# Nanobody design against a strand surface of a SirA-like protein

The surface this nanobody covers on its target, a SirA-like protein from Euryarchaeota, is mostly β-strand. One strand presents valines, a tryptophan and an aspartate, another supplies an arginine, and loops and part of a helix form the rim.

Target sequence: MNDFTELTCTNLMIKLKILLKKLAPGETLSFFATREQVDNTCAPFSSNGYQVVWDQEAENRYLVRIGK

Starting nanobody: QVQLVESGGGLVQAGGSLRLSCAASGFTFSDYAMAWFRRAPGKEREFVAAISGSGDFTYYADSVKGRFTISRDHAKNTVSLQMNSLRPEDTAVYYCAATEQRGFNARLESSYDYWGQGTRVTVSA

Predicted starting complex, target first:
């Protein structure tokens, strides 16, 4: 399980753009993120043809899953 | 017109099992994520489980992990909750919910736009 909580939102955005371009149909990407990363970086991908679902695992720690 | 109708509730002894079903109509079923919430007497409604429209993503409240399984049947347009190893604290009215949002927080009530009327589950000691 990937843990992206230590990345800045800018670095996370860059990483997600790369990883999601490599995503094959039917594949999903899962990782841990902070609340700020979910709100500012992860959730906006839902406007770009992705499904983005998150759930809180602990304080300031969210399991994020993204698929096509 | 979206409609969600729950069924399968009833009285069961602790340690027993029940299977809840939610029949969905009025929309393209695969476009909607589905969830179960429950309300115990005197408490606020709480998240139980969710499943994405594709079925690829499932989420569970910690209190039900390993005991409850959410699933969906695309041919029948139903979502089900298999509840095993039931405990008295599982006693509640269980509600089916749905959203067509592509980005959402799985455990938040506010993520879900449509709700059923609920089905009552009572677990006796």
């Amino acid at each position: 399980m990937n843990d992206f909580t230590e990345l800045t939102c800018t670095n996370l955005m860059i990483k997600l753009k790369i990883l999601l371009k490599k995503l094959a149909p039917g594949e999903t990407l899962s990782f841990f993120a902070t609340r700020e990363q979910v709100d500012n970086t992860c959730a906006p991908f839902s406007s770009n043809g992705y499904q983005v679902v998150w759930d809180q695992e602990a304080e300031n720690r969210y399991l994020v899953r993204i698929g096509k | 017109q979206v409609q969600l109708v729950e069924s399968g509730g009833g009285l069961v002894q602790a340690g027993g099992s029940l299977r809840l079903s939610c029949a969905a109509s009025g929309f393209t079923f695969s476009d909607y994520a589905m969830a179960w919430f429950r309300r115990a007497p005197g408490k606020e409604r709480e998240f139980v489980a969710a499943i994405s429209g594709s079925g690829d993503f499932t989420y569970y409240a910690d209190s039900v992990k390993g005991r409850f399984t959410i699933s969906r049947d695309h041919a029948k347009n139903t979502v089900s909750l298999q509840m095993n190893s039931l405990r008295p604290e599982d006693t509640a009215v269980y509600y089916c919910a749905a959203t067509e949002q592509r980005g959402f927080n799985a455990r938040l009530e506010s993520s879900y736009d449509y709700w059923g009327q609920g089905t009552r589950v009572t677990v006796s000691a």

Residues are numbered sequentially along each chain, without an antibody numbering scheme. In the starting design, the binder's CDR3 pairs backbone to backbone with target Val52 and Trp54, while CDR2 lies over target Thr28, Val53, Asp55, Arg65 and Ile66.

All structures and binding effects here are computed, not measured. Each mutant is built on and compared with the template, meaning the best design so far.

## CDR3 and CDR2 along the target strand

R107Y replaces a CDR3 arginine that lies against target Asp55, forms a salt bridge with it and hydrogen-bonds to the backbone of Gln56. The mutant scores far below the template. It has no reliably modelled pose, but a likely cause is the loss of the positive charge facing the aspartate.

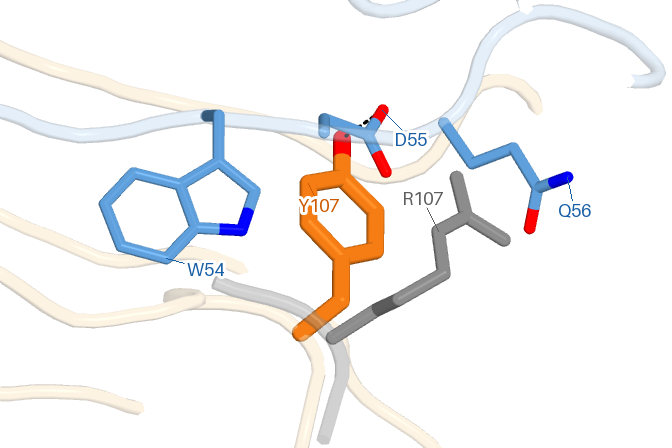
R107Y near target Trp54, Asp55 and Gln56, with the old side chain in gray, the new one in orange and target residues in blue. These views use one predicted model apiece and draw its polar contacts as dashes; some don't hold up in repeat predictions, and the text doesn't count them.

In CDR2, Y59K exchanges a tyrosine that rests on target Val53, Asp55 and Arg65 and hydrogen-bonds to the Val53 backbone. Predicted affinity is much lower, and the binder's placement becomes uncertain. A flexible lysine probably cannot stand in for the flat ring and its hydroxyl, and it brings a like charge toward Arg65.

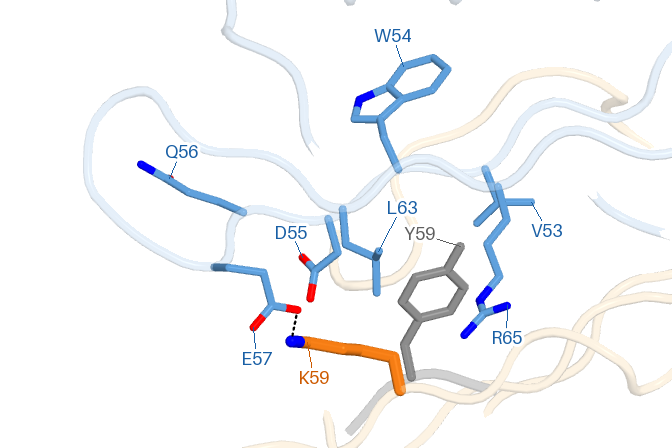
Y59K among target residues including Val53, Asp55 and Arg65.

A106Y puts a large ring on a binder residue whose backbone hydrogen-bonds to that of target Trp54. The edit is predicted to be deleterious. No dependable complex emerges, so it is only an inference that tyrosine is too bulky to sit this close to the strand.

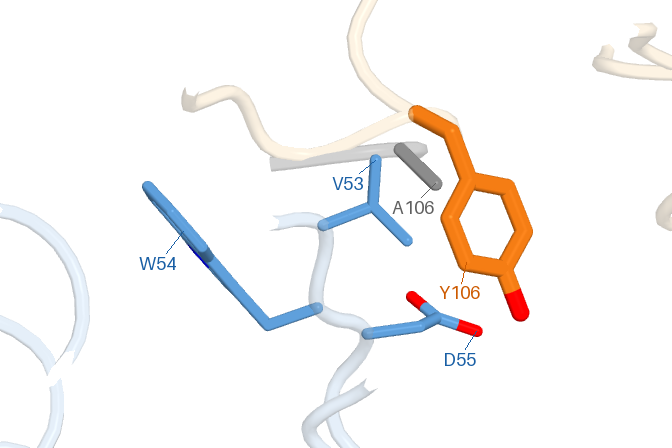
A106Y beside target Val53, Trp54 and Asp55.

Binder Phe104 pairs with the backbone of target Val52 and Trp54 and leans on Val53. With F104R, the nanobody is predicted to bind far worse, and its pose is unresolved. A charged, flexible side chain is presumably a poor substitute for an aromatic ring next to a nonpolar valine.

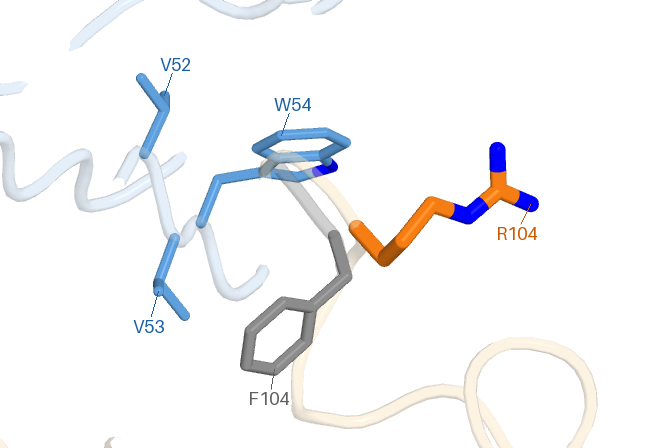
F104R laid onto the template's pose, with target Val52, Val53 and Trp54.

N105L swaps the binder asparagine lying against target Trp54 for a hydrophobic leucine. It is predicted to be strongly damaging and yields no trustworthy pose. Although leucine often suits a tryptophan neighbour, this spot may need a more compact or more polar residue.

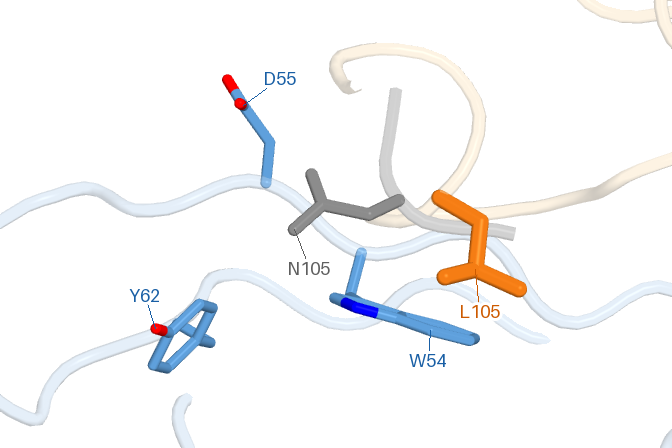
N105L superimposed on the template's pose, near target Trp54, Asp55 and Tyr62.

R107T places a short polar residue where the binder's arginine reaches target Asp55 and the Gln56 backbone. This mutant scores below the template, with its binding geometry in doubt. Threonine and tyrosine differ greatly in size but are both uncharged, which points to the salt bridge as the feature they miss.

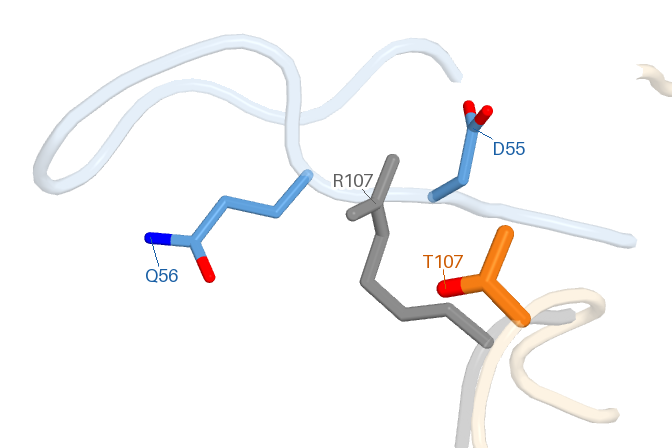
R107T with target Asp55 and Gln56.

At the other end of the paired stretch, binder Arg102 hydrogen-bonds to the backbone of target Gly49, touches Gln51 and pairs its own backbone with Val52. For R102W, predicted affinity is far lower. The complex cannot be modelled with confidence; plausibly, a rigid indole cannot reproduce arginine's long polar reach.

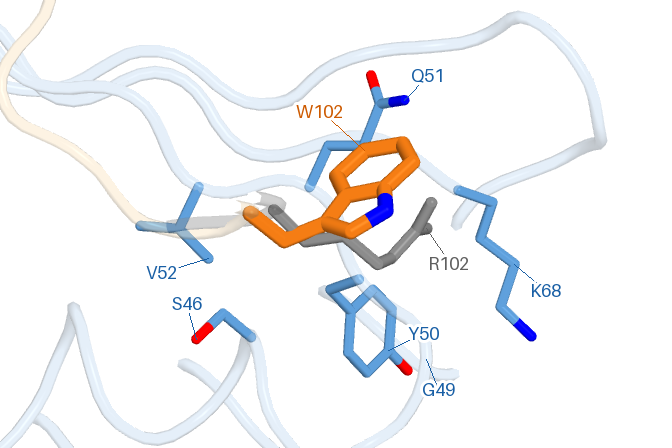
R102W laid onto the template's pose, with target residues including Gly49, Tyr50, Gln51 and Val52.

## CDR2 beside target Gly26 and Thr28

D56K reverses the charge of a binder aspartate that only grazes target Gly26. The edit is predicted to be neutral and is not kept. The lysine just brushes target Gly26 and Arg65, suggesting that the position is too peripheral for its charge to matter much.

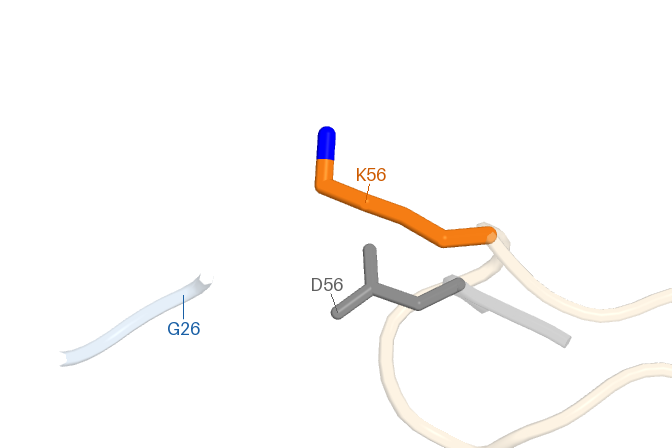
D56K next to target Gly26.

Next door, F57K replaces a binder ring that sits against target Thr28, Val53, Arg65 and Ile66. The mutant is predicted to bind much worse and finds no convincing pose. Lysine likely gives up broad nonpolar packing while adding repulsion from Arg65.

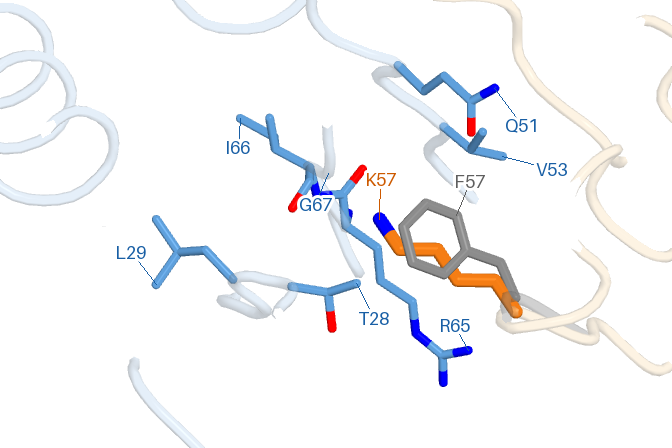
F57K superimposed on the template's pose, with target residues including Thr28, Val53, Arg65 and Ile66.

## The CDR3 backbone pairing

The template is still the starting design. F104Y adds a hydroxyl to the binder ring on target Val53, at the residue that pairs with Val52 and Trp54. The edit is predicted to be beneficial and is carried forward. Tyr104 keeps the same contacts, while binder Tyr59 loses its hydrogen bond to the Val53 backbone. These contacts do not explain the gain, though a polar tip may suit a partly exposed ring.

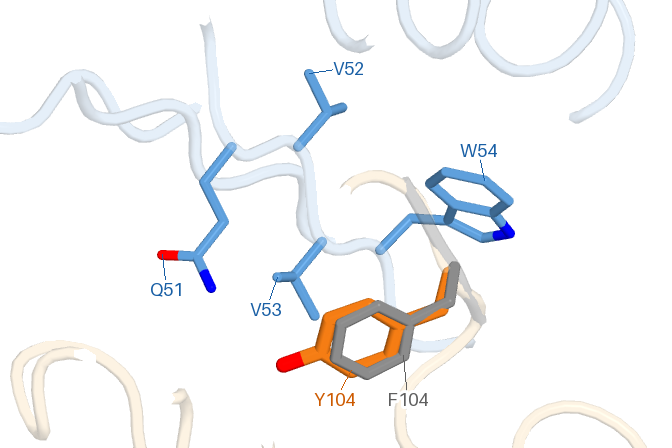
F104Y along target Gln51, Val52, Val53 and Trp54.

In this template, the only clear contact of binder Arg102 is its backbone pairing with target Val52. R102L, which makes the side chain shorter and nonpolar, scores far below the template and leaves the pose undetermined. Leucine could in principle make the same backbone bond, so arginine's charge or reach seems to matter more than this template's contacts show.

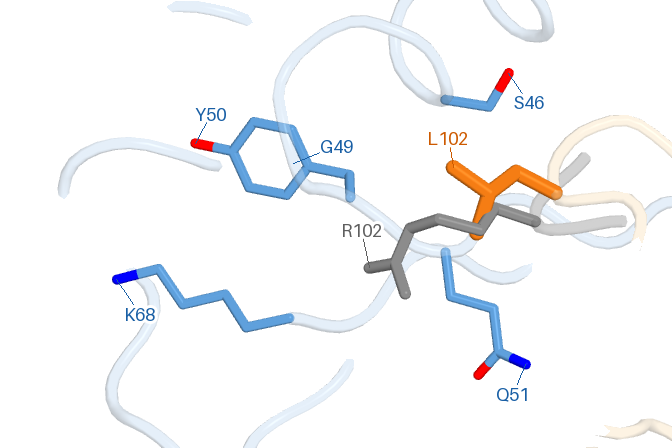
R102L laid onto the template's pose, near target Ser46, Gly49, Tyr50, Gln51 and Lys68.

R102F sets a flat aromatic ring at the same position, opposite the target Val52 backbone. It is predicted to be highly deleterious, and no credible placement results. Hydrophobic bulk apparently does not replace a flexible hydrogen-bond donor beside this target loop.

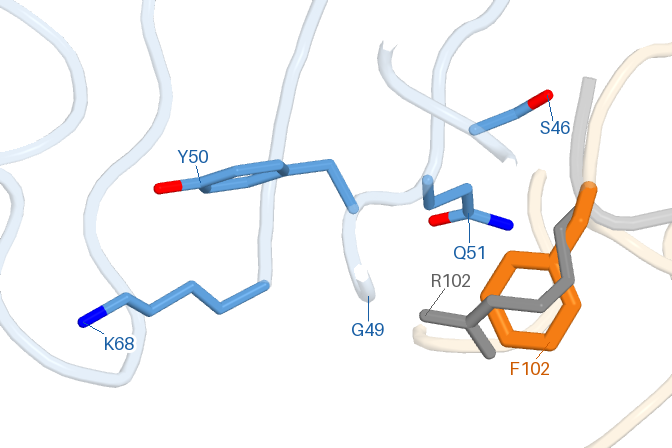
R102F overlaid on the template's pose, near target Ser46, Gly49, Tyr50, Gln51 and Lys68.

N105S shortens the binder side chain against target Trp54 while keeping it polar. Predicted affinity is higher, and the template becomes F104Y/N105S. Serine still rests on Trp54, so no new contact accounts for the change. The smaller residue may simply fit more easily beside the indole, which would agree with the leucine result.

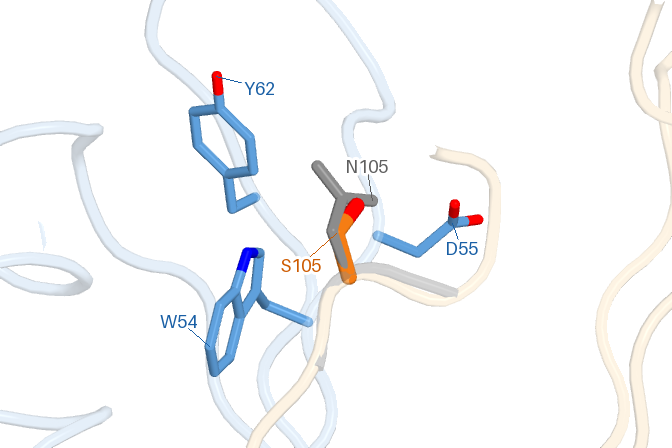
N105S with target Trp54, Asp55 and Tyr62.

Binder Ala106 now touches target Asp55 as well as pairing with Trp54, and A106V gives it a branched side chain. The edit is predicted to be advantageous and joins the template. Val106 retains both contacts, but CDR2 rearranges. Binder Tyr59 gains a hydrogen bond to target Arg65, binder Thr58 loses its backbone hydrogen bond to that arginine, and binder Phe57 and Tyr59 come away from target Val53. Valine favors strand geometry and may steady the pairing without tyrosine's bulk, although the CDR2 shift could also contribute.

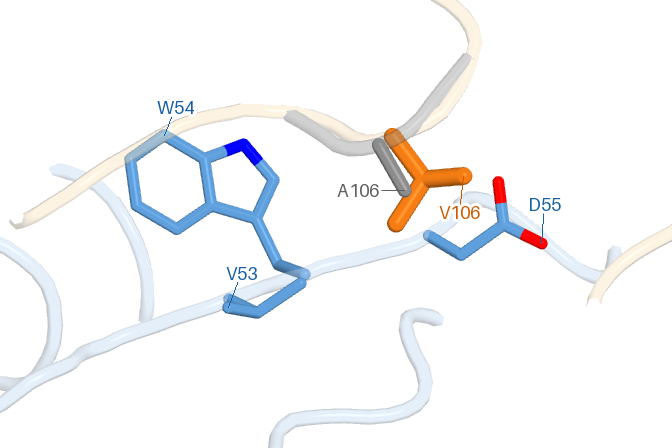
A106V beside target Val53, Trp54 and Asp55.

## Target Asp55, Arg65 and the adjoining strand surface

Y59F removes the hydroxyl from the binder tyrosine that now lies on target Asp55 and hydrogen-bonds to Arg65. The mutant scores far below the template. Phe59 contacts target Val53, Asp55 and Arg65, and binder Phe57 returns to Val53, but the hydrogen bond is gone. Extra packing apparently cannot make up for a polar group beside these charged residues.

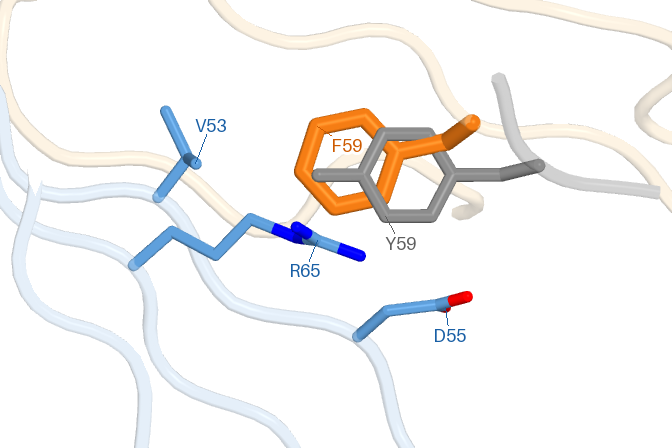
Y59F with target Val53, Asp55 and Arg65.

Y104F restores the starting residue where the binder's tyrosine covers target Val53 and pairs with Val52 and Trp54. This nanobody is predicted to bind worse. The contacts are unchanged and again offer no explanation, but the preference for tyrosine holds with Ser105 and Val106 in the binder.

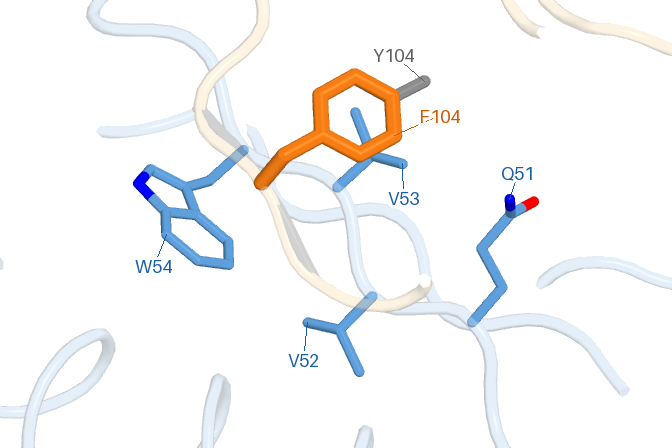
Y104F along target Gln51, Val52, Val53 and Trp54.

S105G deletes the binder side chain that meets target Trp54. The edit is predicted to be severely damaging. Glycine hardly reaches the tryptophan, and binder Tyr59 loses its hydrogen bond to target Arg65. Lost packing and a looser loop are both plausible causes, so the position seems to need a side chain, albeit a small one.

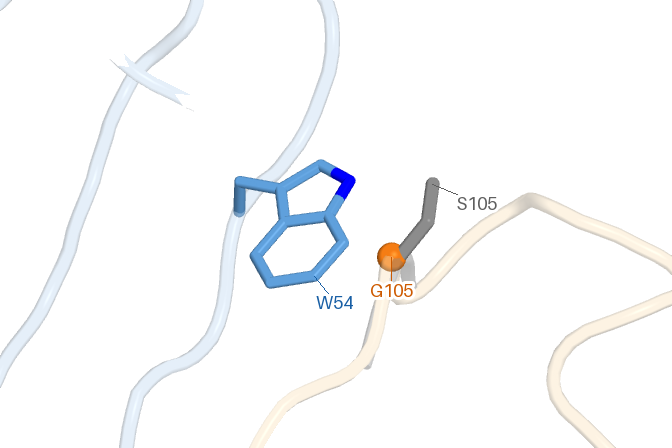
S105G beside target Trp54.

R102W is now made in the F104Y/N105S/A106V template, where the arginine hydrogen-bonds to the target Gly49 backbone and pairs with Val52. Predicted affinity is much lower. This time a pose is available: tryptophan keeps the backbone pairing and spreads over target Gly49, Tyr50 and Gln51, but makes no hydrogen bond to Gly49. As with leucine and phenylalanine, nonpolar surface seems a poor trade for arginine's charged tip.

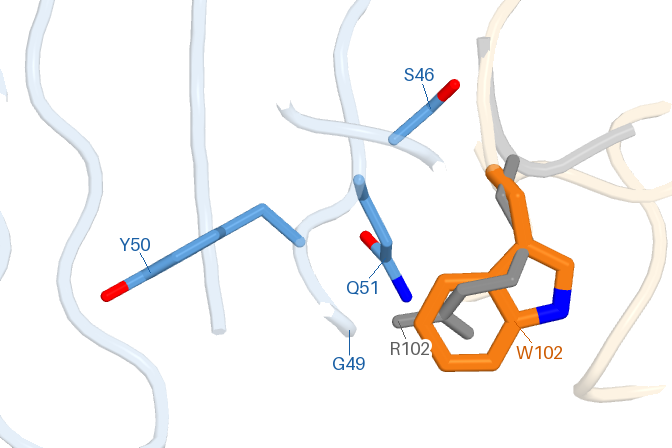
R102W with target Ser46, Gly49, Tyr50 and Gln51.

Y59D introduces a carboxylate where the binder's tyrosine touches target Asp55 and hydrogen-bonds to Arg65. The mutant is predicted to bind far worse. Asp59 forms a salt bridge with Arg65 but also sits close to the negative Asp55. Binder Phe57 gains contact with target Val53 and Ile66, and binder Val106 moves from Asp55 to Val53. Repulsion and the loss of the ring probably outweigh the new salt bridge.

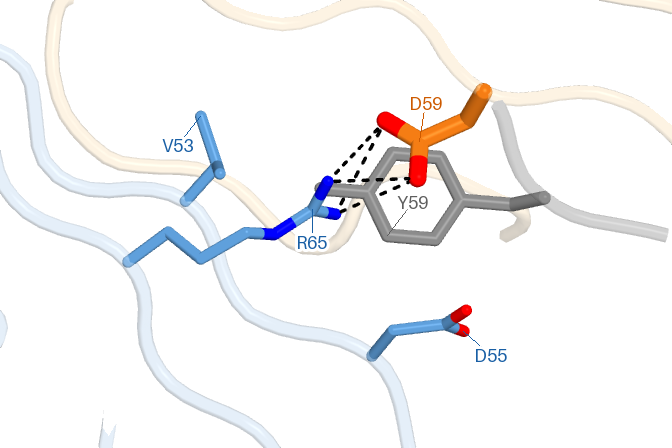
Y59D with target Val53, Asp55 and Arg65.

## The interface as a whole

The best design overall is F104Y/N105S/A106V. It scores far above the starting nanobody, and its interface is predicted with confidence.

Final sequence: QVQLVESGGGLVQAGGSLRLSCAASGFTFSDYAMAWFRRAPGKEREFVAAISGSGDFTYYADSVKGRFTISRDHAKNTVSLQMNSLRPEDTAVYYCAATEQRGYSVRLESSYDYWGQGTRVTVSA

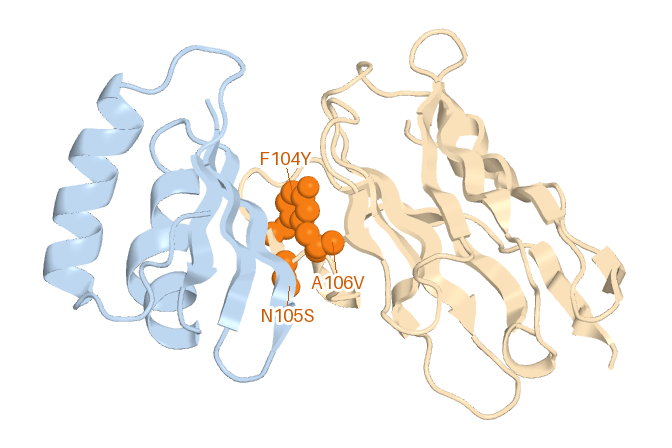
The final complex, with the target in pale blue, the binder in pale orange and the side chains from F104Y/N105S/A106V as orange spheres.

The predictions favor a CDR3 that pairs its backbone with target Val52 and Trp54 and carries an arginine at each end of that stretch: binder Arg102 toward the target Gly49 backbone, and binder Arg107 toward target Asp55. Between them, they favor an aromatic residue at 104 over target Val53, with tyrosine ahead of phenylalanine, a small polar serine at 105 against Trp54, and a compact, branched valine at 106.

In CDR2, they favor the Phe57 ring over target Thr28 and Arg65, and Tyr59 as an uncharged, hydrogen-bonding ring beside target Asp55 and Arg65. Binder position 56 accepts either aspartate or lysine.

On the same predictions, the binder changes to avoid are hydrophobic residues at 102, loss of the charge at 107, charged residues in place of the rings at 57, 59 and 104, removal of the Tyr59 hydroxyl, leucine or glycine at 105, and a large ring at 106. Added packing is not expected to help where it costs the polar contacts of binder Tyr59 or Arg102.